The binder covered a surface of the ribosomal protein S18 acetylase RimI, from Actinomycetes, formed largely by loops and strands. One loop offered a serine, an arginine and a glutamate close together, another was rich in proline, and the strands carried tryptophans among acidic and basic side chains.

The target sequence was: MTFALVPFTVDRAALVAGWVRSADEADLWCSRAEHPFPAEVVAGWSTQDDVAAYLLLDAGRAVGYGEVWSDDEEDEAELARLLVAPGERGRGVGKALTRALAARAGFDDVFLRVRPDNAAALATYRAAGFADVAPELQAEWNAPQPRPYTWLRWTGTP

The starting design, a helical minibinder of 84 residues, was: MTEEEKEEFTKLVTYIFENGAYEYYKKVAEMMKEKGATVEDVEEVLQEAKERIKEKVKQYGKKVRFIKEDLNDMLDSILNLHKQ

The predicted pose of the binder on its target:
Amino acid sequence: MTFALVPFTVDRAALVAGWVRSADEADLWCSRAEHPFPAEVVAGWSTQDDVAAYLLLDAGRAVGYGEVWSDDEEDEAELARLLVAPGERGRGVGKALTRALAARAGFDDVFLRVRPDNAAALATYRAAGFADVAPELQAEWNAPQPRPYTWLRWTGTP
Amino acid sequence: MTEEEKEEFTKLVTYIFENGAYEYYKKVAEMMKEKGATVEDVEEVLQEAKERIKEKVKQYGKKVRFIKEDLNDMLDSILNLHKQ
Repeated sequence: MTFALVPFTVDRAALVAGWVRSADEADLWCSRAEHPFPAEVVAGWSTQDDVAAYLLLDAGRAVGYGEVWSDDEEDEAELARLLVAPGERGRGVGKALTRALAARAGFDDVFLRVRPDNAAALATYRAAGFADVAPELQAEWNAPQPRPYTWLRWTGTP
Repeated sequence: MTEEEKEEFTKLVTYIFENGAYEYYKKVAEMMKEKGATVEDVEEVLQEAKERIKEKVKQYGKKVRFIKEDLNDMLDSILNLHKQ
């Protein structure tokens, strides 16, 4: 397997939207409920200045999608909206995607958030090199959230 | 929709967000459509709910940043579901 992270382009929005198999997956992925998932939503995310969207390729075939959200004011990045193509799940693609995005983030502080009941994603992020933030930060960062998240920090950046 | 109906839906959208009740996004969009809501009516309801949520977050001294993307995606999702 030869993984490469490349910039997302809007002509790939329909492909990525097609990976979403249900309204429940849309919710877990990005807090939305549309199904079929609209390609224009994916395309619109890539037009935001502080969002860098990427595809993970396996030997030229798109297998994953994810975003790096930059916050220059706080000097940090958040990895967000990670999605693996349905037929590619369970092959280590999520770990590779997570690590590749963390490497591209461009900040020392890289975070992500995940639903606490998403055990598969939690396992993937921890295997990739993310660790839970301290309990007091979890509480602080969750206080305004409609649902609690598990917040993790990248530990693989020297 | 009447102003009273808009107020009722604003409260409902605010409640759905504050309780993470994503399974009701489609239902609230359908309910507004059944009441004859135009796209403009729905946009007004969603904008008012957005302002109430942001004001509550400010009142508690918490950064709006931590809810920004979930809030934006929820509201846009409800609007899109209404348009269907």

Nothing was measured at the bench: all structures and effects on binding were a model's predictions. Each mutant was made from, and compared with, the best design so far, called the template.

## E18V with F66E

The first mutant combined E18V and F66E, and it ranked far worse than the starting design. In the template, binder E18 in helix 1 only grazed target P146, whereas binder F66 in helix 4 lay against target W141 and hydrogen-bonded through its backbone to target R113 and Q145. The mutant could not be placed reliably on the target, so it offered no new contacts to compare. A carboxylate at position 66 may have been unwelcome near the target's acidic strand residues, but the effects of the two substitutions could not be separated. Neither was kept.

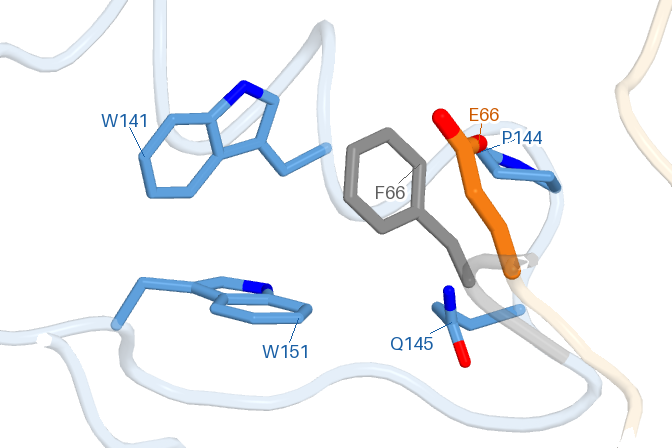
Binder substitution F66E beside target W141, P144, Q145 and W151, with the old side chain in gray, the new one in orange and target residues in blue. In every panel, a dashed line is a polar contact in that particular model; the text counts only contacts that most of the models share.

## S77Y

With S77Y, in helix 4, the design was far less likely to bind, by the model. The serine had sat against target R32, hydrogen-bonding to target E34 and to the backbone of target A33. No trustworthy pose emerged for the mutant. A serine that reaches the target's backbone lies very close to it, so there was probably no room for an aromatic ring. The starting design remained the template.

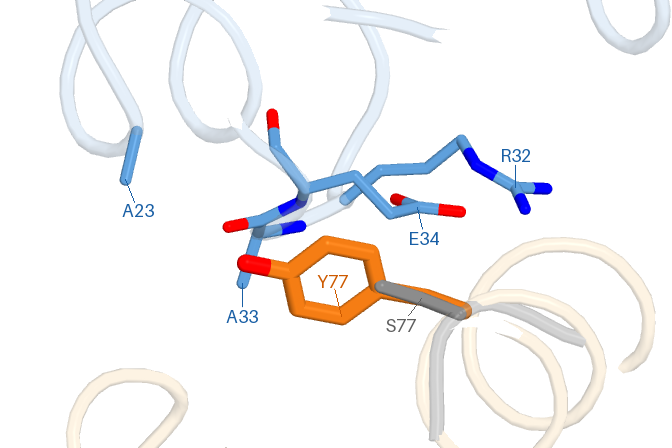
Binder substitution S77Y, with the mutant laid onto the earlier design's pose, near target A23, R32, A33 and E34.

## F66S

The substitution F66S ranked far better. The phenylalanine's contacts with target W141, R113 and Q145 gave way to a hydrogen bond from the serine to target E78. Neighboring binder residues also adjusted: K62 now rested on target W141, the backbone of K63 bonded to target Q145, and R65 exchanged a salt bridge with target D71 for one with target D50. Binder D70 lost its hydrogen bonds to target S31 and Y149.

A polar side chain able to bond with the target's glutamate apparently suited this site better than a hydrophobic ring, although the surrounding rearrangement may have contributed. This mutant became the template.

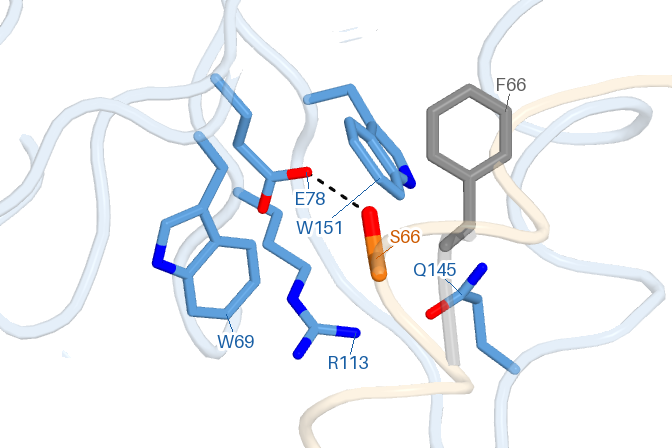
Binder substitution F66S, with the old binder laid onto the new pose, among target W69, E78, R113, Q145 and W151.

## I67L

At the next position in helix 4, I67L left the ranking about where it was. Leucine lay against target P144 and Q145 as isoleucine had, and binder D70 regained its hydrogen bond to target S31. The proline-rich loop seemed indifferent to where the aliphatic side chain branched. The template kept I67.

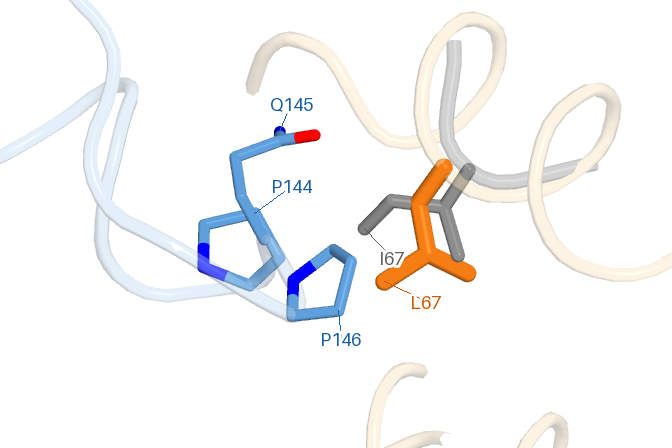
Binder substitution I67L next to target P144, Q145 and P146.

## Y22F with I67A

Together, Y22F and I67A made the design more likely to bind, by the model. Binder Y22, in a loop, had contacted target D24 and D27, with a hydrogen bond to D24. Phenylalanine, lacking the hydroxyl, only brushed target D27 and R147. At binder position 67, alanine preserved the contacts with target P144 and Q145 despite its smaller size. Nearby, binder S66 came to rest on target R113, and binder D70 gained a hydrogen bond to target S31 and contact with target P146. Binder E69 no longer sat near the like charge of target D50, while binder D73 lost a backbone hydrogen bond to target R32 and its packing against target W45.

The smaller residue may have let helix 4 settle differently, but neither substitution was tested alone, so the gain belonged to the pair. Both were carried forward.

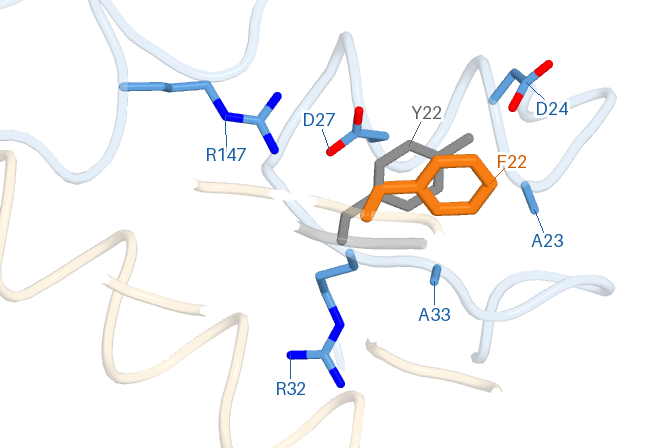
Binder substitution Y22F with target A23, D24, D27, R32, A33 and R147.

## D73M

The D73M mutant ranked about level with the template. In helix 4, the aspartate had formed salt bridges with target R32 and R81 and a hydrogen bond to target W45. Methionine instead packed against target S31, R32 and W45, and a hydrogen bond to target Q48 passed from binder E69 to binder R65. Nonpolar contact plausibly made up for the lost charge pairs, whose benefit is partly offset by the cost of shedding water. The aspartate was retained.

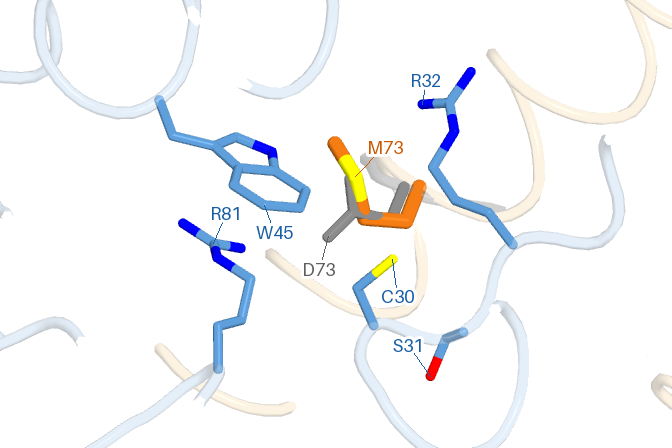
Binder substitution D73M among target C30, S31, R32, W45 and R81.

## K63G with S66H

Pairing K63G with S66H produced a design about as likely to bind as the template, by the model. Binder K63, in the loop before helix 4, had formed a salt bridge with target E76 and lain along target W141 and W151. Glycine kept only the backbone hydrogen bond to target Q145. Histidine at binder position 66 maintained the bond to target E78, also bonded to target R113, and extended the packing to target W69 and E78. Meanwhile, binder K62 switched its salt bridge from target E74 to target D109.

Gains at one position may have balanced losses at the other, though each substitution could also have been neutral. The template was unchanged.

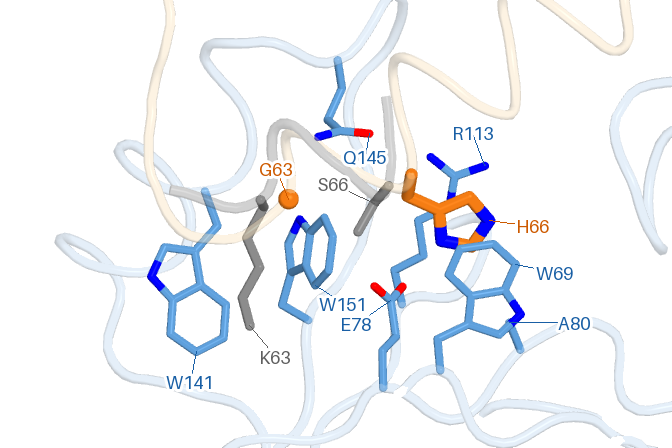
Binder substitutions S66H and K63G near target W69, E78, R113, W141, Q145 and W151.

## Y25Q

In helix 2, Y25Q ranked better than the template. Glutamine did what tyrosine had done, hydrogen-bonding to the backbone of target S31 and lying against target R32 and A33. The only added contact was elsewhere, where binder D73 again packed against target W45. A slimmer, more flexible hydrogen-bond donor may have fitted this loop more easily, but the contacts did not clearly explain the improvement. Q25 joined the template.

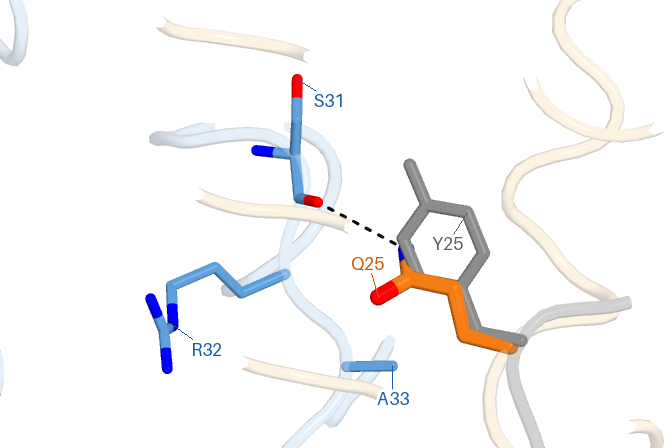
Binder substitution Y25Q beside target S31, R32 and A33.

## E18L

The ranking hardly moved with E18L. Like the glutamate before it, the leucine in helix 1 made only glancing contact with target P146. Binder V64 gained contact with target P144, and binder R65 a hydrogen bond to the backbone of target S70, without evident benefit. Position 18 seemed too peripheral for its charge to matter much, and the substitution was set aside.

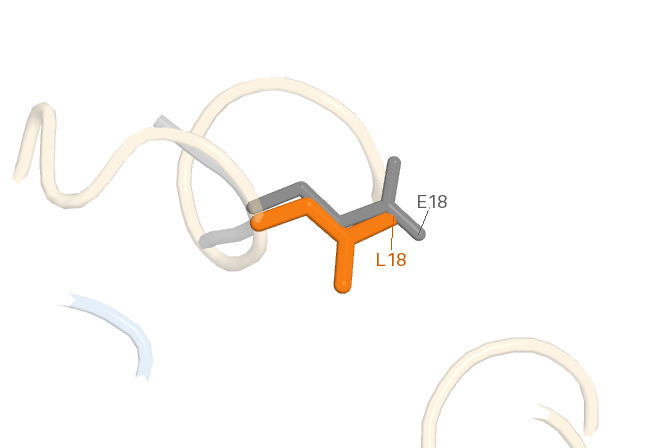
Binder substitution E18L, with no target residue close enough to be drawn.

## R65F

By the model, R65F made the design neither clearly more nor less likely to bind. The arginine in helix 4 had paired with target D50 and leaned on target W69. Phenylalanine gave up the salt bridge but lay against the same residues. This suggested that the charge was dispensable when another side chain could cover the tryptophan. The template kept R65.

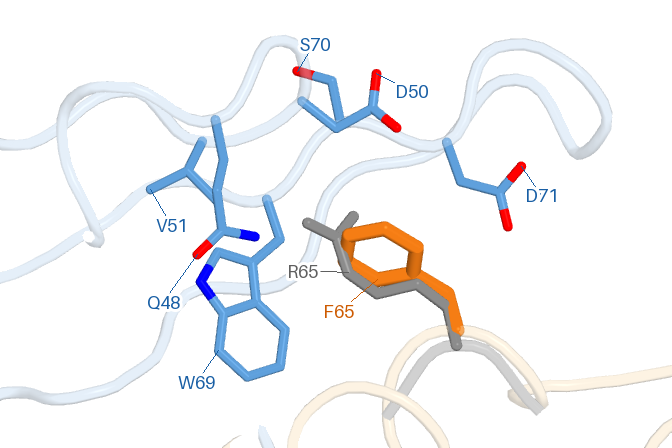
Binder substitution R65F with target Q48, D50, V51, W69, S70 and D71.

## S66N

The S66N mutant ranked on a par with the template. Asparagine preserved the hydrogen bond to target E78 and the packing against target R113, and it reached target W151, though the backbone bond to R113 disappeared. Among other shifts, binder K63 gained a salt bridge with target E78, while binder R65 lost its own with target D50.

Serine, asparagine and histidine (the last tested alongside K63G) all bonded to target E78 and ranked alike, so that ability probably mattered more than small size. Serine stayed.

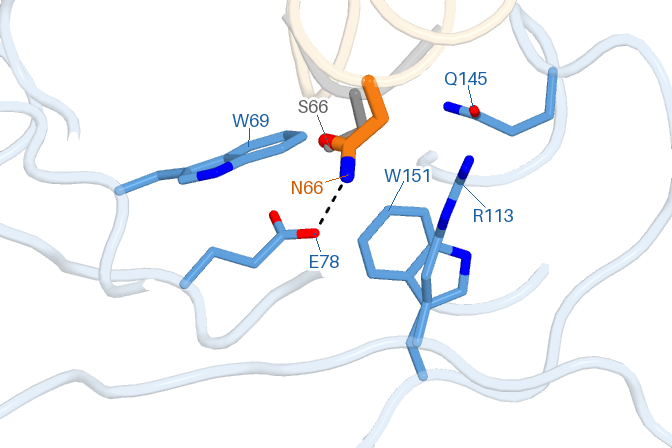
Binder substitution S66N among target W69, E78, R113, Q145 and W151.

## D76E

Lengthening an acidic side chain in helix 4 with D76E made no appreciable difference to the ranking. The glutamate kept the salt bridge with target R32 and avoided the aspartate's closeness to the negative charge of target E34, but it no longer packed against the arginine. Binder F22 also lost contact with target R147, and binder S66 its backbone bond to target R113. Any relief of repulsion may have been cancelled by these losses. The template retained D76.

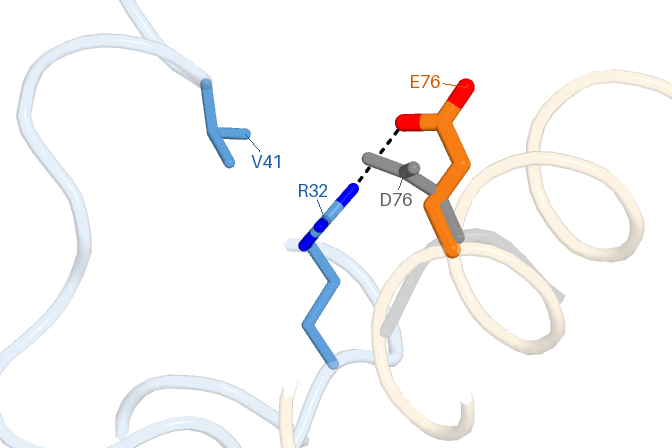
Binder substitution D76E near target R32 and V41.

## F17I

The F17I mutant was far less likely to bind, by the model. From helix 1, the phenylalanine had rested on target P146, which isoleucine scarcely reached. New contacts from binder E69 to target R81 and from binder M74 to target S31 did not compensate. Aromatic rings stack favorably against proline, and a shorter, branched side chain probably could not reproduce that fit, however hydrophobic it was. F17 was kept.

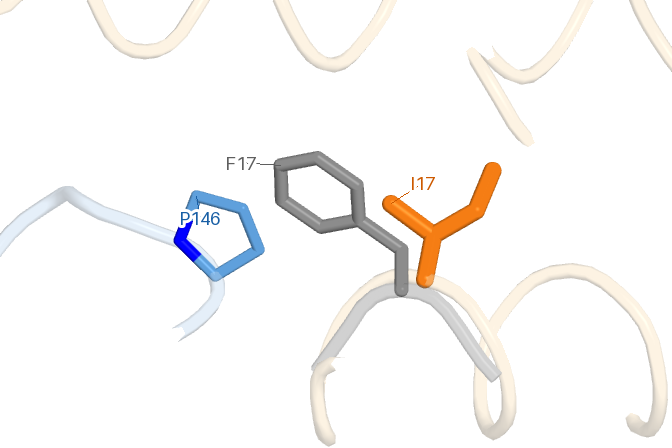
Binder substitution F17I beside target P146.

## S77M

With S77M, the design ranked worse. Methionine lay against target R32, A33 and E34 but lacked the serine's hydrogen bonds to that loop. Binder Q25 also lost its bond to the backbone of target S31 and its contacts with target R32 and A33. Although binder K63 and E69 gained packing against target F111 and R81, respectively, the longer side chain appeared to cost both its own polar contacts and those of a neighbor. It was not carried forward.

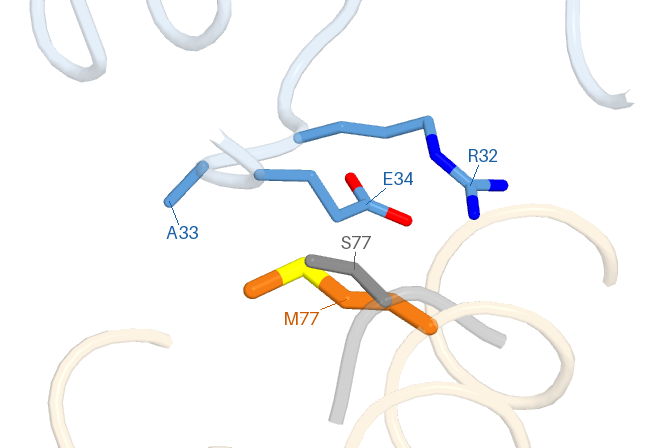
Binder substitution S77M next to target R32, A33 and E34.

## S77Q

The polar substitution S77Q left the design less likely to bind than the template, by the model. Glutamine kept the hydrogen bond to the backbone of target A33 and touched target R32 and E34, but no longer bonded to E34. Binder K63 and E69 made the same gains as with methionine. Binder Q25 again lost its hold on target S31 and R32, and binder F22 lost contact with target S31. Since aromatic, aliphatic and polar replacements had all ranked below serine, excess size was the likeliest common cause. The template kept S77.

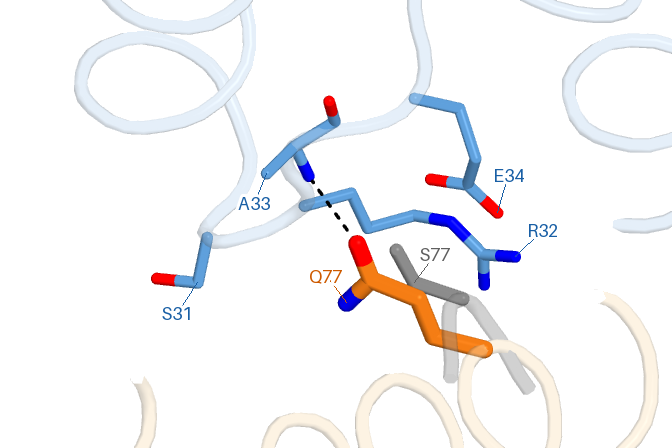
Binder substitution S77Q with target S31, R32, A33 and E34.

## The resulting design

The best design overall carried Y22F, Y25Q, F66S and I67A. It ranked far better than the starting design, and its interface was predicted with confidence.

Its sequence was: MTEEEKEEFTKLVTYIFENGAFEYQKKVAEMMKEKGATVEDVEEVLQEAKERIKEKVKQYGKKVRSAKEDLNDMLDSILNLHKQ

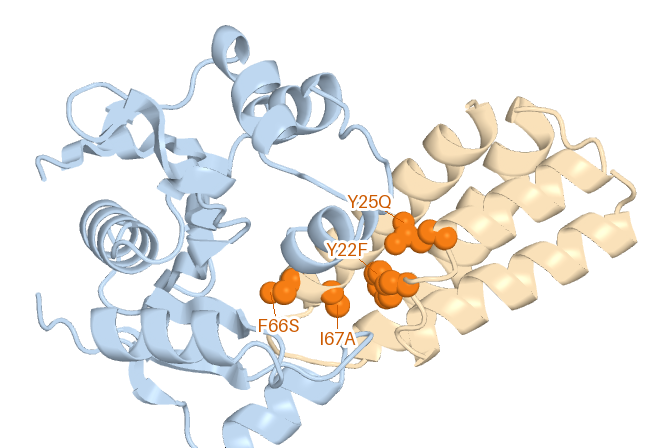
The whole final complex, with the target in pale blue, the binder in pale orange and the side chains that differ from the start as orange spheres.

The predictions favored an interface carried mainly by helix 4. Its acidic residues E69, D70, D73 and D76 met the target's arginines R32, R81 and R113, while binder K62 and K63 in the preceding loop paired with target E74 and E76 and lay against target W141. Not every charge was essential, since nonpolar side chains that maintained packing served about equally well at binder position 65 or 73. Leucine at 18 and glutamate at 76 were also tolerated.

The clearest predicted preferences were for an aromatic ring at binder position 17 against target P146, a polar side chain at 66 able to bond with target E78, and a small serine at 77 against target R32, A33 and E34. Glutamine was favored over tyrosine at binder position 25, and F22 with A67 was favored as a pair. By the model, the choices to avoid were a shorter, branched side chain at 17, phenylalanine or possibly an acid at 66, and a long or bulky residue at 77.